# Fitting a nanobody to a sigma factor domain

A helical protein surface poses a mixed chemical problem. Its aliphatic side chains favor burial, while the amides and carboxylates between them need hydrogen-bond partners to replace any water that a binder displaces. The target here, an RNA polymerase sigma factor 70 region 4 type 2 domain-containing protein from Planctomycetes bacterium RBG_19FT_COMBO_48_8, presented such a surface.

Target sequence: MVEEISQRINNAMAHLPYEQQEVVIMHLQGELKFKEIAKAQGVSVGTVQSRYLYGLRKLRSLLNGEMEK

Starting design, a 125-residue nanobody: QVQLVESGGGLVQTGGSLRLSCAASGRTSNILATGWFRQAPGKEREFVSSILKYGGSTFYANSVKGRFTISRDNAKNTVYLQMNSLKAEDTAVYYCAALGFEIEGGLIKLFPDYWGQGTQVTVSS

A model of the two together, with the target as the first chain:
Amino acid sequence: MVEEISQRINNAMAHLPYEQQEVVIMHLQGELKFKEIAKAQGVSVGTVQSRYLYGLRKLRSLLNGEMEK
Amino acid sequence: QVQLVESGGGLVQTGGSLRLSCAASGRTSNILATGWFRQAPGKEREFVSSILKYGGSTFYANSVKGRFTISRDNAKNTVYLQMNSLKAEDTAVYYCAALGFEIEGGLIKLFPDYWGQGTQVTVSS
């Protein structure tokens, strides 16, 4: 069921470190650029890029590679 | 398709409160997170707050932490933003937005573009 997939994705997201969850939400839900997210988190753009990359990698791993890169 | 309908905006004095609602209808099973973004005239859209549909994680922009509270009622498919201690700087159109997913070629693809039409919040002294 789609609802079960939604729960599985949310459970995987909740396992990410908080700041990585934030970057994923801000970038994907809000379409914010990494520069804007860096300002919001008070860190460098490079740190935001790393948080996003590692967040997506962990999410893909927790979903057994069933997620598009 | 998902439809998001915002309500609760209006005119309020500095120091006042408003509660925004975002009701989701349609194929809501695909929603992963629902939250709020705002845009004031001449400014870029900025993140306000978001909440995961499951698991209870909440997120706040630093500018609203301690003043705004996001919550959800899954039975009603509705997300709320309680905005307290409002300031002139909070004046903006507030948009409800959702993050969803689709299955494409057997793979999960996160899909960002469920947006409401916006509700005006005006804070005056």
């Amino acid at each position: 069921m789609v609802e079960e997939i939604s729960q599985r994705i949310n459970n995987a997201m909740a396992h990410l470190p908080y700041e990585q969850q934030e970057v994923v939400i801000m970038h994907l839900q809000g379409e914010l650029k990494f520069k804007e997210i860096a300002k919001a988190q008070g860190v460098s753009v490079g740190t935001v890029q790393s948080r996003y990359l590692y967040g997506l990698r962990k999410l893909r791993s927790l979903l057994n590679g069933e997620m598009e890169k | 398709q998902v439809q998001l309908v915002e309500s609760g905006g209006g005119l309020v004095q500095t120091g006042g409160s408003l509660r925004l609602s975002c009701a989701a209808s349609g194929r809501t099973s695909n929603i992963l997170a629902t939250g709020w973004f705002r845009q004031a005239p001449g400014k870029e859209r900025e993140f306000v707050s978001s909440i995961l549909k499951y698991g209870g994680s909440t997120f706040y922009a630093n500018s609203v932490k301690g003043r705004f509270t996001i919550s959800r009622d899954n039975a009603k498919n509705t997300v709320y933003l309680q905005m307290n201690s409002l300031k002139a700087e909070d004046t903006a159109v507030y948009y409800c937005a959702a993050l969803g997913f689709e299955i494409e070629g057997g793979l999960i693809k996160l899909f960002p573009d469920y947006w409401g039409q916006g509700t005006q919040v005006t804070v005056s002294s």

All structures and changes in binding described here were computed, and none was measured. Residues are numbered sequentially along each chain, not by an antibody scheme.

In the starting model, the nanobody's binding loops CDR1 and CDR2 lay against the helix bearing target S6 and N10. CDR2 also reached target Y18 and Q21, while CDR3 and the framework gathered around target L28 to E31. A script chose the mutations, and each candidate was compared with the current lead, the best design up to that point.

## Candidate 1

With S50R in CDR2 and K109S in CDR3, the nanobody was predicted to bind far worse than the starting design. S50 had hydrogen-bonded to target Q29, and K109 had rested against target E68. No reliable complex emerged, so the replacements' contacts were unknown. Arginine may have been too large for the serine's place, but the lost lysine could also have mattered.

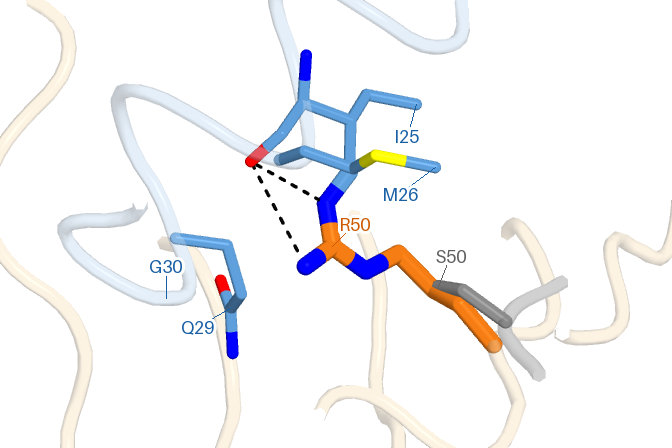
S50R near target I25, M26, Q29 and G30, with the old side chain gray, the new one orange and the target's residues blue. Dashes in these pictures mark polar contacts in a single prediction; the text counts only contacts that most of the models share.

## Candidate 2

L32V in CDR1, G55V in CDR2 and F111G in CDR3 were together predicted to improve binding. V32 preserved the leucine's packing on target S6 and I9 and its backbone hydrogen bond to target N10. Where glycine had made no lasting contact, V55 lay against target N10 and N11 and added a backbone hydrogen bond to N10. Neither residue at 111 held onto the target.

The new contacts at 55 offered the most direct explanation, although no mutation was tested alone. This candidate became the current lead, with all three carried forward.

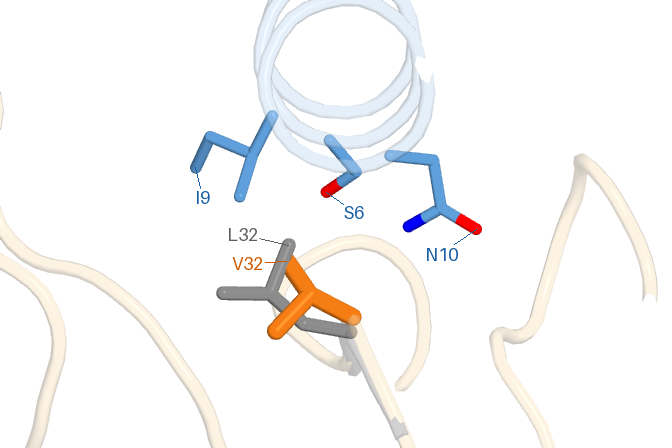
L32V beside target S6, I9 and N10.

## Candidate 3

I31F in CDR1 and Y54F in CDR2 left predicted binding about the same, and the current lead was retained. F31 gained a backbone hydrogen bond to target S6, which isoleucine had only grazed. F54 covered target E3, S6, Q7 and N10 as tyrosine had, suggesting that the hydroxyl was dispensable.

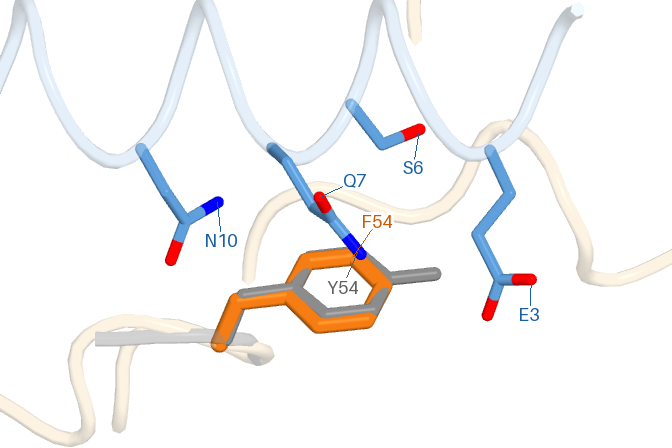
Y54F with target E3, S6, Q7 and N10.

## Candidate 4

The candidate carrying Y54W and T58D in CDR2 and L99A in CDR3 ranked far lower. W54 kept the tyrosine's contacts and added a hydrogen bond to target S6, while D58 gained a backbone hydrogen bond to target Y18. However, A99 touched only target Q29, whereas leucine had also reached target L28. Losing that hydrophobic contact, along with a salt bridge from framework R45 to target E31, may have outweighed the new bonds.

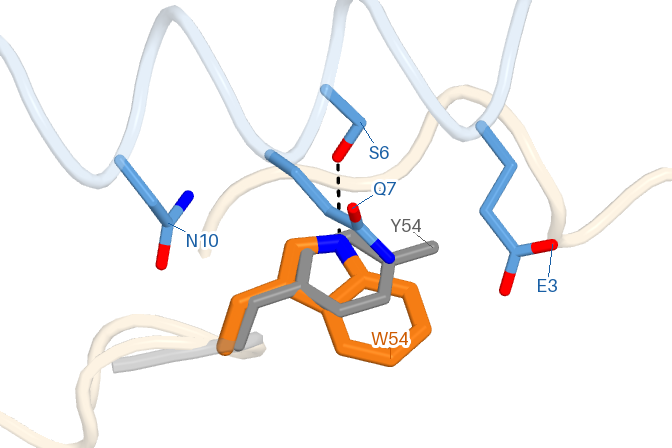
Y54W alongside target E3, S6, Q7 and N10.

## Candidate 5

Predicted binding was much weaker with V32R, S50Q and Y54L, and the complex could not be modelled with confidence. Arginine introduced a long, charged side chain where valine had met the nonpolar target I9. Glutamine lengthened the partner of target Q29, and leucine replaced the ring beside target N10. Any of these could have disturbed the fit.

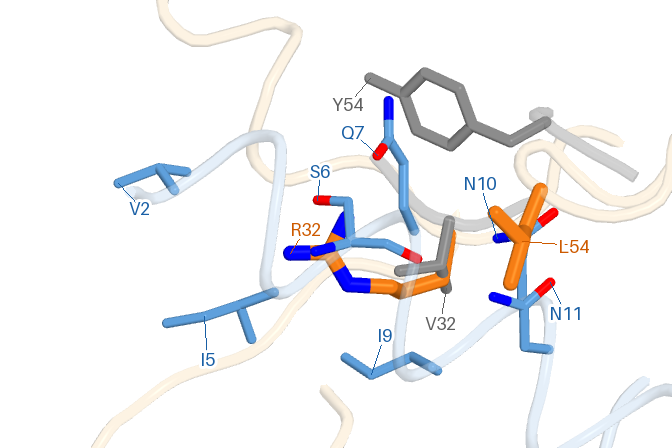
Y54L and V32R laid onto the earlier design's pose, near target residues including S6, I9 and N10.

## Candidate 6

S29N and G35N, both in CDR1, were predicted to impair binding severely. N29 retained the serine's contacts with target E3 and S6. N35 pressed against target Q29, which glycine had scarcely reached. Meanwhile, the nanobody's S50 lost its hydrogen bond to that glutamine, and its L99 lost target L28. The added side chain at 35 plausibly crowded these neighbors.

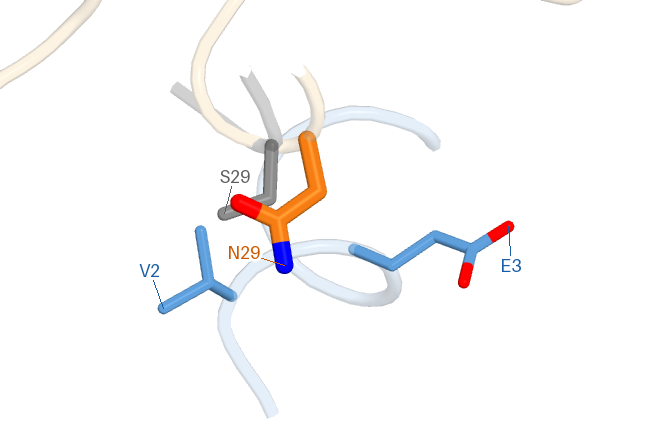
S29N near target V2 and E3.

## Candidate 7

A nanobody with S50N and F59W in CDR2 was expected to be a much weaker binder. N50 still hydrogen-bonded to target Q29 and now touched target I25. W59 extended the phenylalanine's footprint from target Y18 and Q21 to E22 and I25. Yet the nanobody's L99 again lost target L28, so the larger residues may have gained local contact at the expense of the overall fit.

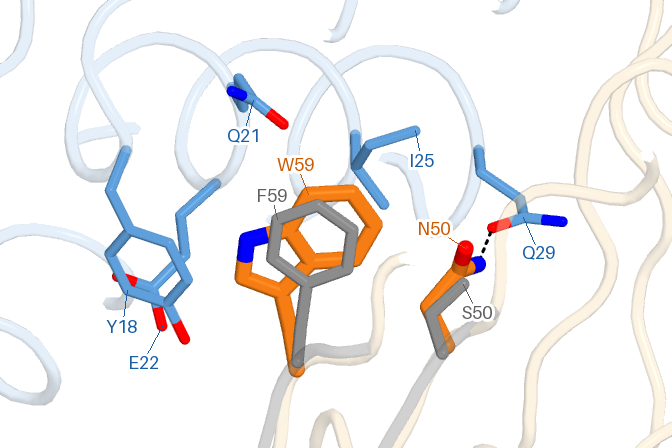
F59W and S50N with target Y18, Q21, E22, I25 and Q29.

## Candidate 8

N30E, F59L and F101Y, one in each CDR, produced no clear change in predicted binding and were not kept. Position 30 remained at the fringe, near target S6. L59 covered target Y18, Q21, E22 and I25, suggesting that an aromatic ring was not essential there. Y101 retained the phenylalanine's packing on target I5, S6 and I9 but lost V2.

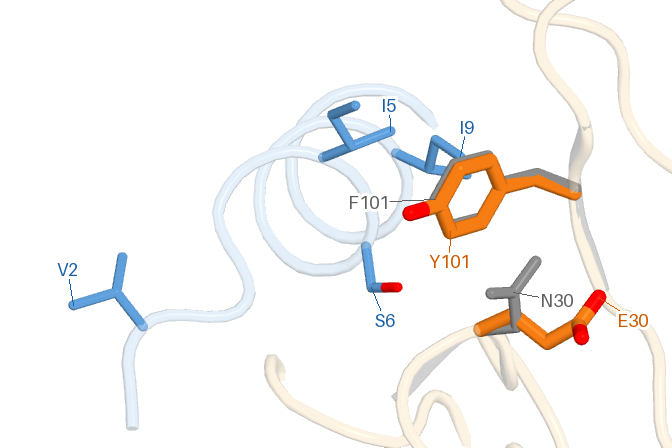
F101Y and N30E near target V2, I5, S6 and I9.

## Candidate 9

With A33S in CDR1 and S57N in CDR2, the nanobody was expected to be a stronger binder. Alanine had only brushed target I25 and Q29, but S33 hydrogen-bonded to Q29. N57 formed a hydrogen bond to target Q21, where serine had made no steady contact.

Glutamine amides both donate and accept hydrogen bonds, so these compact polar residues were chemically suitable partners, though their separate contributions were unknown. Both were carried forward in what became the current lead.

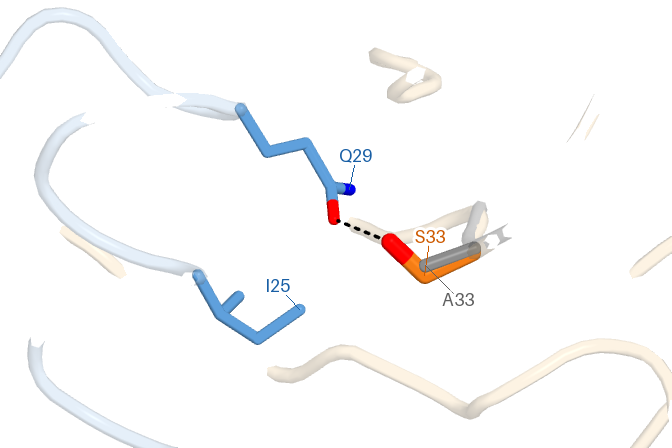
A33S beside target I25 and Q29.

## Candidate 10

The CDR2 pair V55H and T58V was predicted to bind worse. H55 kept the backbone hydrogen bond to target N10 but exchanged the valine's packing on target N11 for A14. Position 58 barely reached target Y18 before or after. Histidine may have fitted the helix less well than an aliphatic residue, but these modest shifts did not establish a cause.

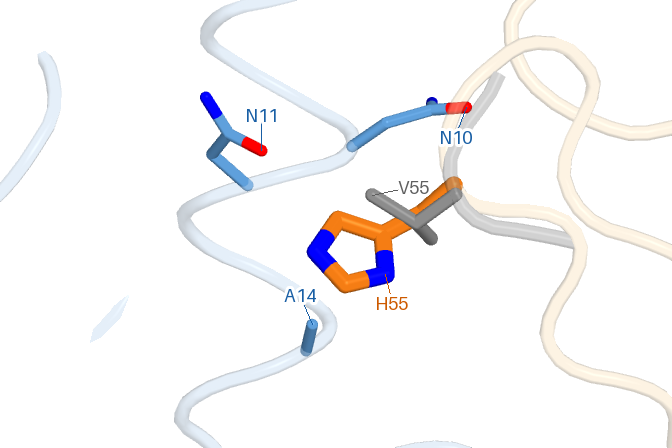
V55H with target N10, N11 and A14.

## Candidate 11

Y54L in CDR2 and G106L in CDR3 ranked far below the current lead. L54 held onto target S6, Q7 and N10 but no longer reached E3, and the neighboring V55 lost target N11. L106 gained only a glancing contact with target N64. Leucine may have suited the polar surface opposite 54 poorly, or removing the flexible glycine may have strained CDR3.

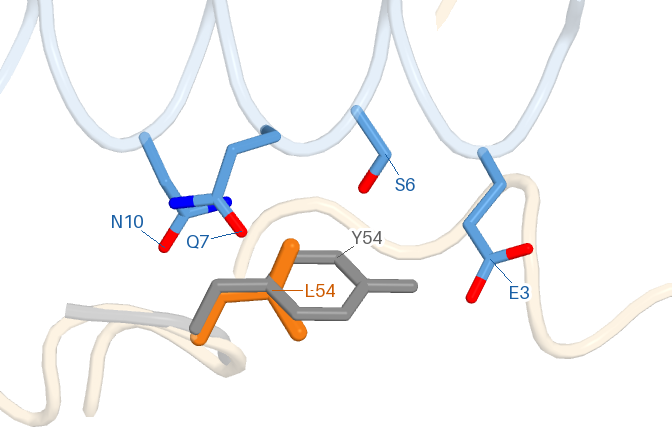
Y54L beside target E3, S6, Q7 and N10.

## Candidate 12

Combining S33P, V55N and D113Y, one in each CDR, made predicted binding far weaker. No dependable binding arrangement was found. Proline removed the hydroxyl that had bonded to target Q29 and restricted the backbone. Asparagine replaced the valine on target N10 and N11, while tyrosine added bulk beside target Q29 and E31. Their effects could not be separated.

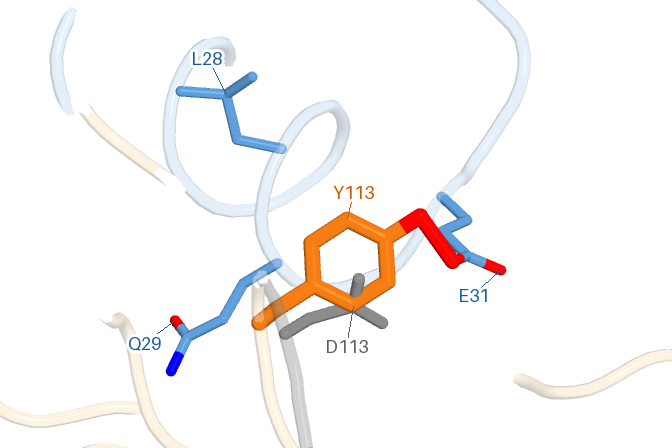
D113Y near target L28, Q29 and E31.

## Candidate 13

The candidate with V32I in CDR1 and N57F in CDR2 ranked about level with the current lead, which stayed in place. I32 matched the valine's packing on target I9 and its backbone hydrogen bond to target N10. F57 gave up the hydrogen bond to target Q21 and rested on target A14 instead. Either that packing compensated, or the bond had contributed little.

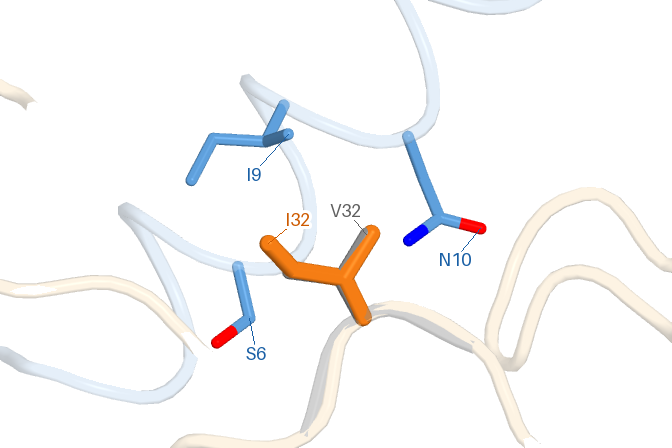
V32I with target S6, I9 and N10.

## Candidate 14

N30S in CDR1 and D113S in CDR3 gave stronger predicted binding. Position 30 stayed in marginal contact with target V2 and S6. At 113, aspartate had held a negative charge close to target E31. Serine removed that repulsion and hydrogen-bonded both to E31 and to the backbone of target Q29. Framework W115 also gained contact with that glutamate.

Turning a repulsive pair into a hydrogen-bonded one was the likelier source of the gain, though the mutations were not separated. This candidate became the current lead, keeping both serines.

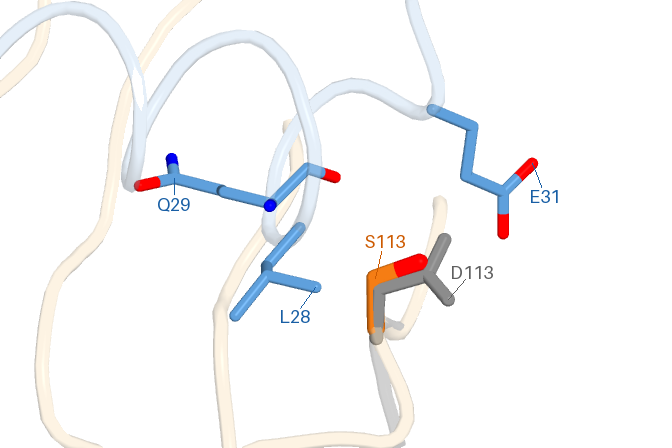
D113S beside target L28, Q29 and E31.

## Candidate 15

S29L and S33T in CDR1, with I103L in CDR3, were predicted to impair binding greatly. L29 lost the serine's contact with target E3. T33 touched target Q29 but no longer hydrogen-bonded to it, while L103 stayed on target I5. The nanobody's I31 and K53 also lost backbone hydrogen bonds to target S6 and N10, respectively, suggesting that the added bulk in CDR1 had shifted the loops.

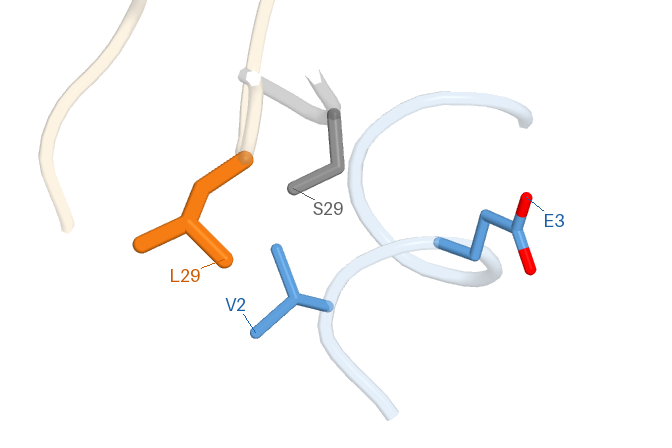
S29L near target V2 and E3.

## Candidate 16

With S50F, F59I and L99S, the design was expected to be a far weaker binder. F50 lay against target I25 and Q29 but could not replace the serine's hydrogen bond to Q29. I59 lost target I25, and S99 fell short of target L28. Familiar losses on both the polar and hydrophobic sides of this patch probably combined.

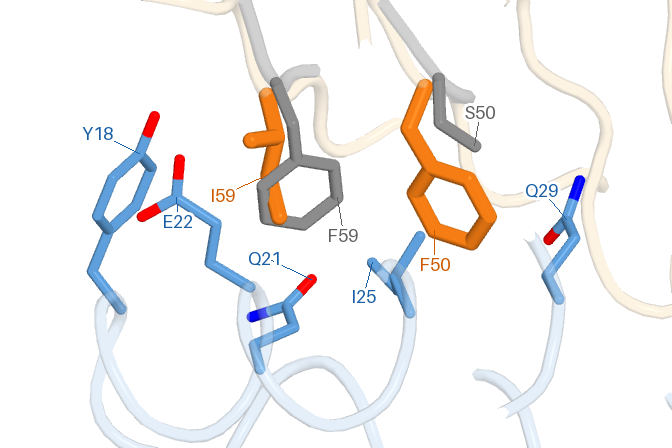
F59I and S50F with target Y18, Q21, E22, I25 and Q29.

## Candidate 17

Predicted binding was essentially unchanged by S30M in CDR1 and L99Q in CDR3, and neither was adopted. M30 remained peripheral. Q99 packed on target L28 and Q29, as leucine had, and hydrogen-bonded to the Q29 backbone, although S113 lost its bond to target E31. Set beside the alanine and serine variants, this suggested that reach mattered more than strict hydrophobicity at 99.

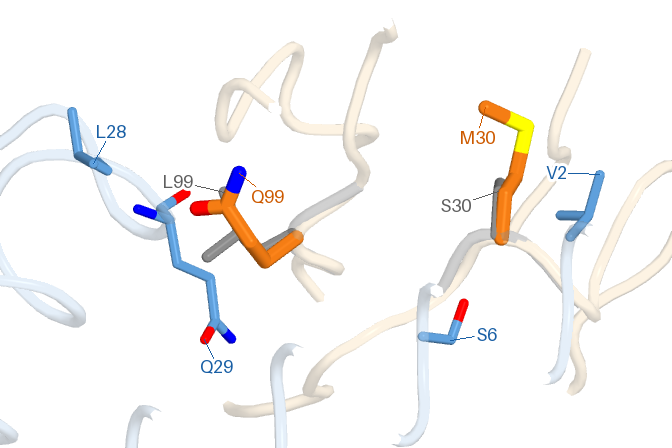
L99Q and S30M with target V2, S6, L28 and Q29.

## Candidate 18

The adjacent CDR2 mutations Y54N and V55L ranked neither clearly higher nor lower, leaving the current lead unchanged. N54 lost the tyrosine's contact with target E3 but added side-chain hydrogen bonds to target S6 and N10. Those bonds, which leucine could not make, may have compensated for the missing ring. L55 kept target N10 but lost N11, so losing N11 did not by itself appear costly.

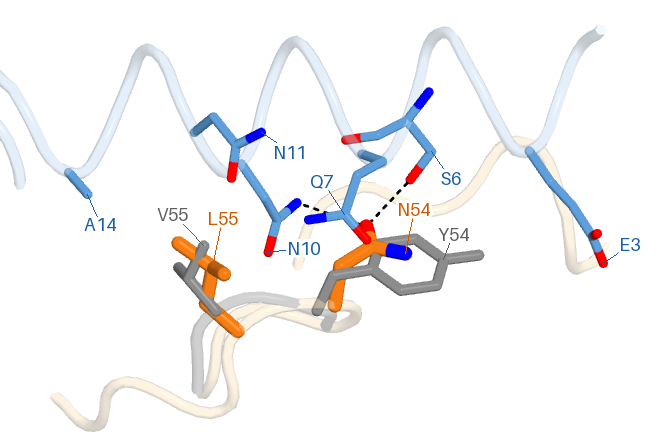
Y54N and V55L beside target E3, S6, Q7, N10, N11 and A14.

## Candidate 19

T34Q, V55Q and S113K, one in each CDR, were predicted to bind worse in combination. Position 34 still barely reached target Q29. Q55 spread over target N10, N11 and A14 but lost the backbone hydrogen bond to N10. K113 formed a salt bridge with target E31 while giving up the serine's contacts with target Q29. The charge pair apparently did not repay these losses and a shift of CDR3 away from target L63 and N64.

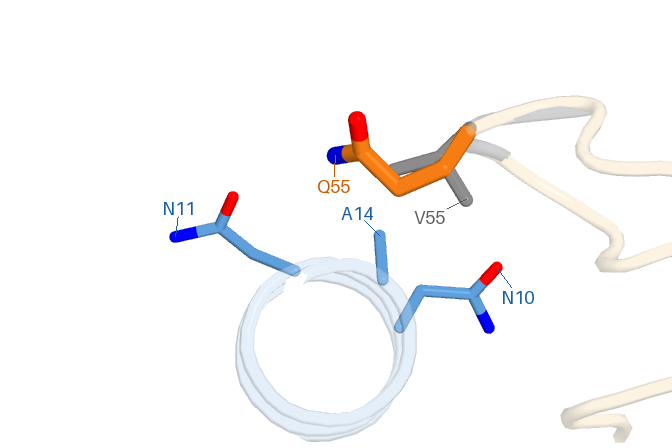
V55Q with target N10, N11 and A14.

## What the predictions favored

Candidate 14 was the best design overall and ranked far higher than the start, with a confidently modelled interface. It carried N30S, L32V, A33S, G55V, S57N, F111G and D113S.

Final sequence: QVQLVESGGGLVQTGGSLRLSCAASGRTSSIVSTGWFRQAPGKEREFVSSILKYVGNTFYANSVKGRFTISRDNAKNTVYLQMNSLKAEDTAVYYCAALGFEIEGGLIKLGPSYWGQGTQVTVSS

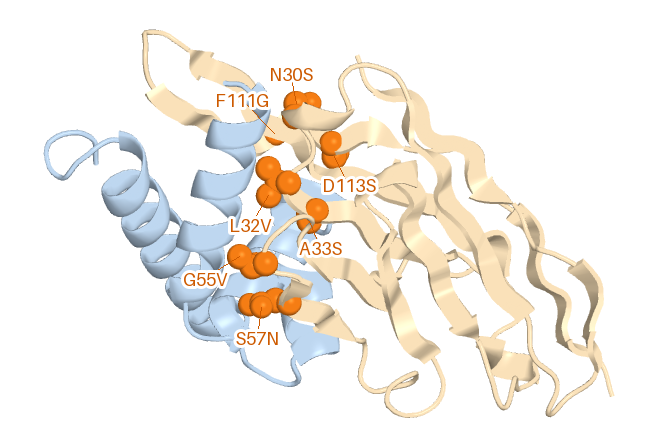
The final complex, with the target pale blue, the nanobody pale orange and the side chains that differ from the start shown as orange spheres.

Because mutations came in groups, preferences at single positions remained inferences. Around target Q29, the predictions favored small hydrogen-bonding residues, with serine at nanobody positions 33, 50 and 113. Position 99 appeared to need enough length to reach target L28, which leucine and glutamine both supplied.

Around target N10, the favored arrangement used backbone hydrogen bonds from nanobody positions 32 and 53 to 55. It had valine or isoleucine at 32, tyrosine, phenylalanine or asparagine at 54, and an aliphatic residue at 55. The nanobody's F101, I108 and L110 covered the hydrophobic patch around target I9, while phenylalanine or leucine at 59 covered target Y18 to I25. Positions 30 and 57 were comparatively tolerant.

The predictions argued against a negative charge beside target E31, short residues at 99, leucine at 54 and polar residues at 55. They also disfavored enlarging nanobody positions 29, 35 or 50, or going beyond serine at 33. Above all, they favored designs that gave target Q29 compact polar partners while keeping the neighboring L28 covered.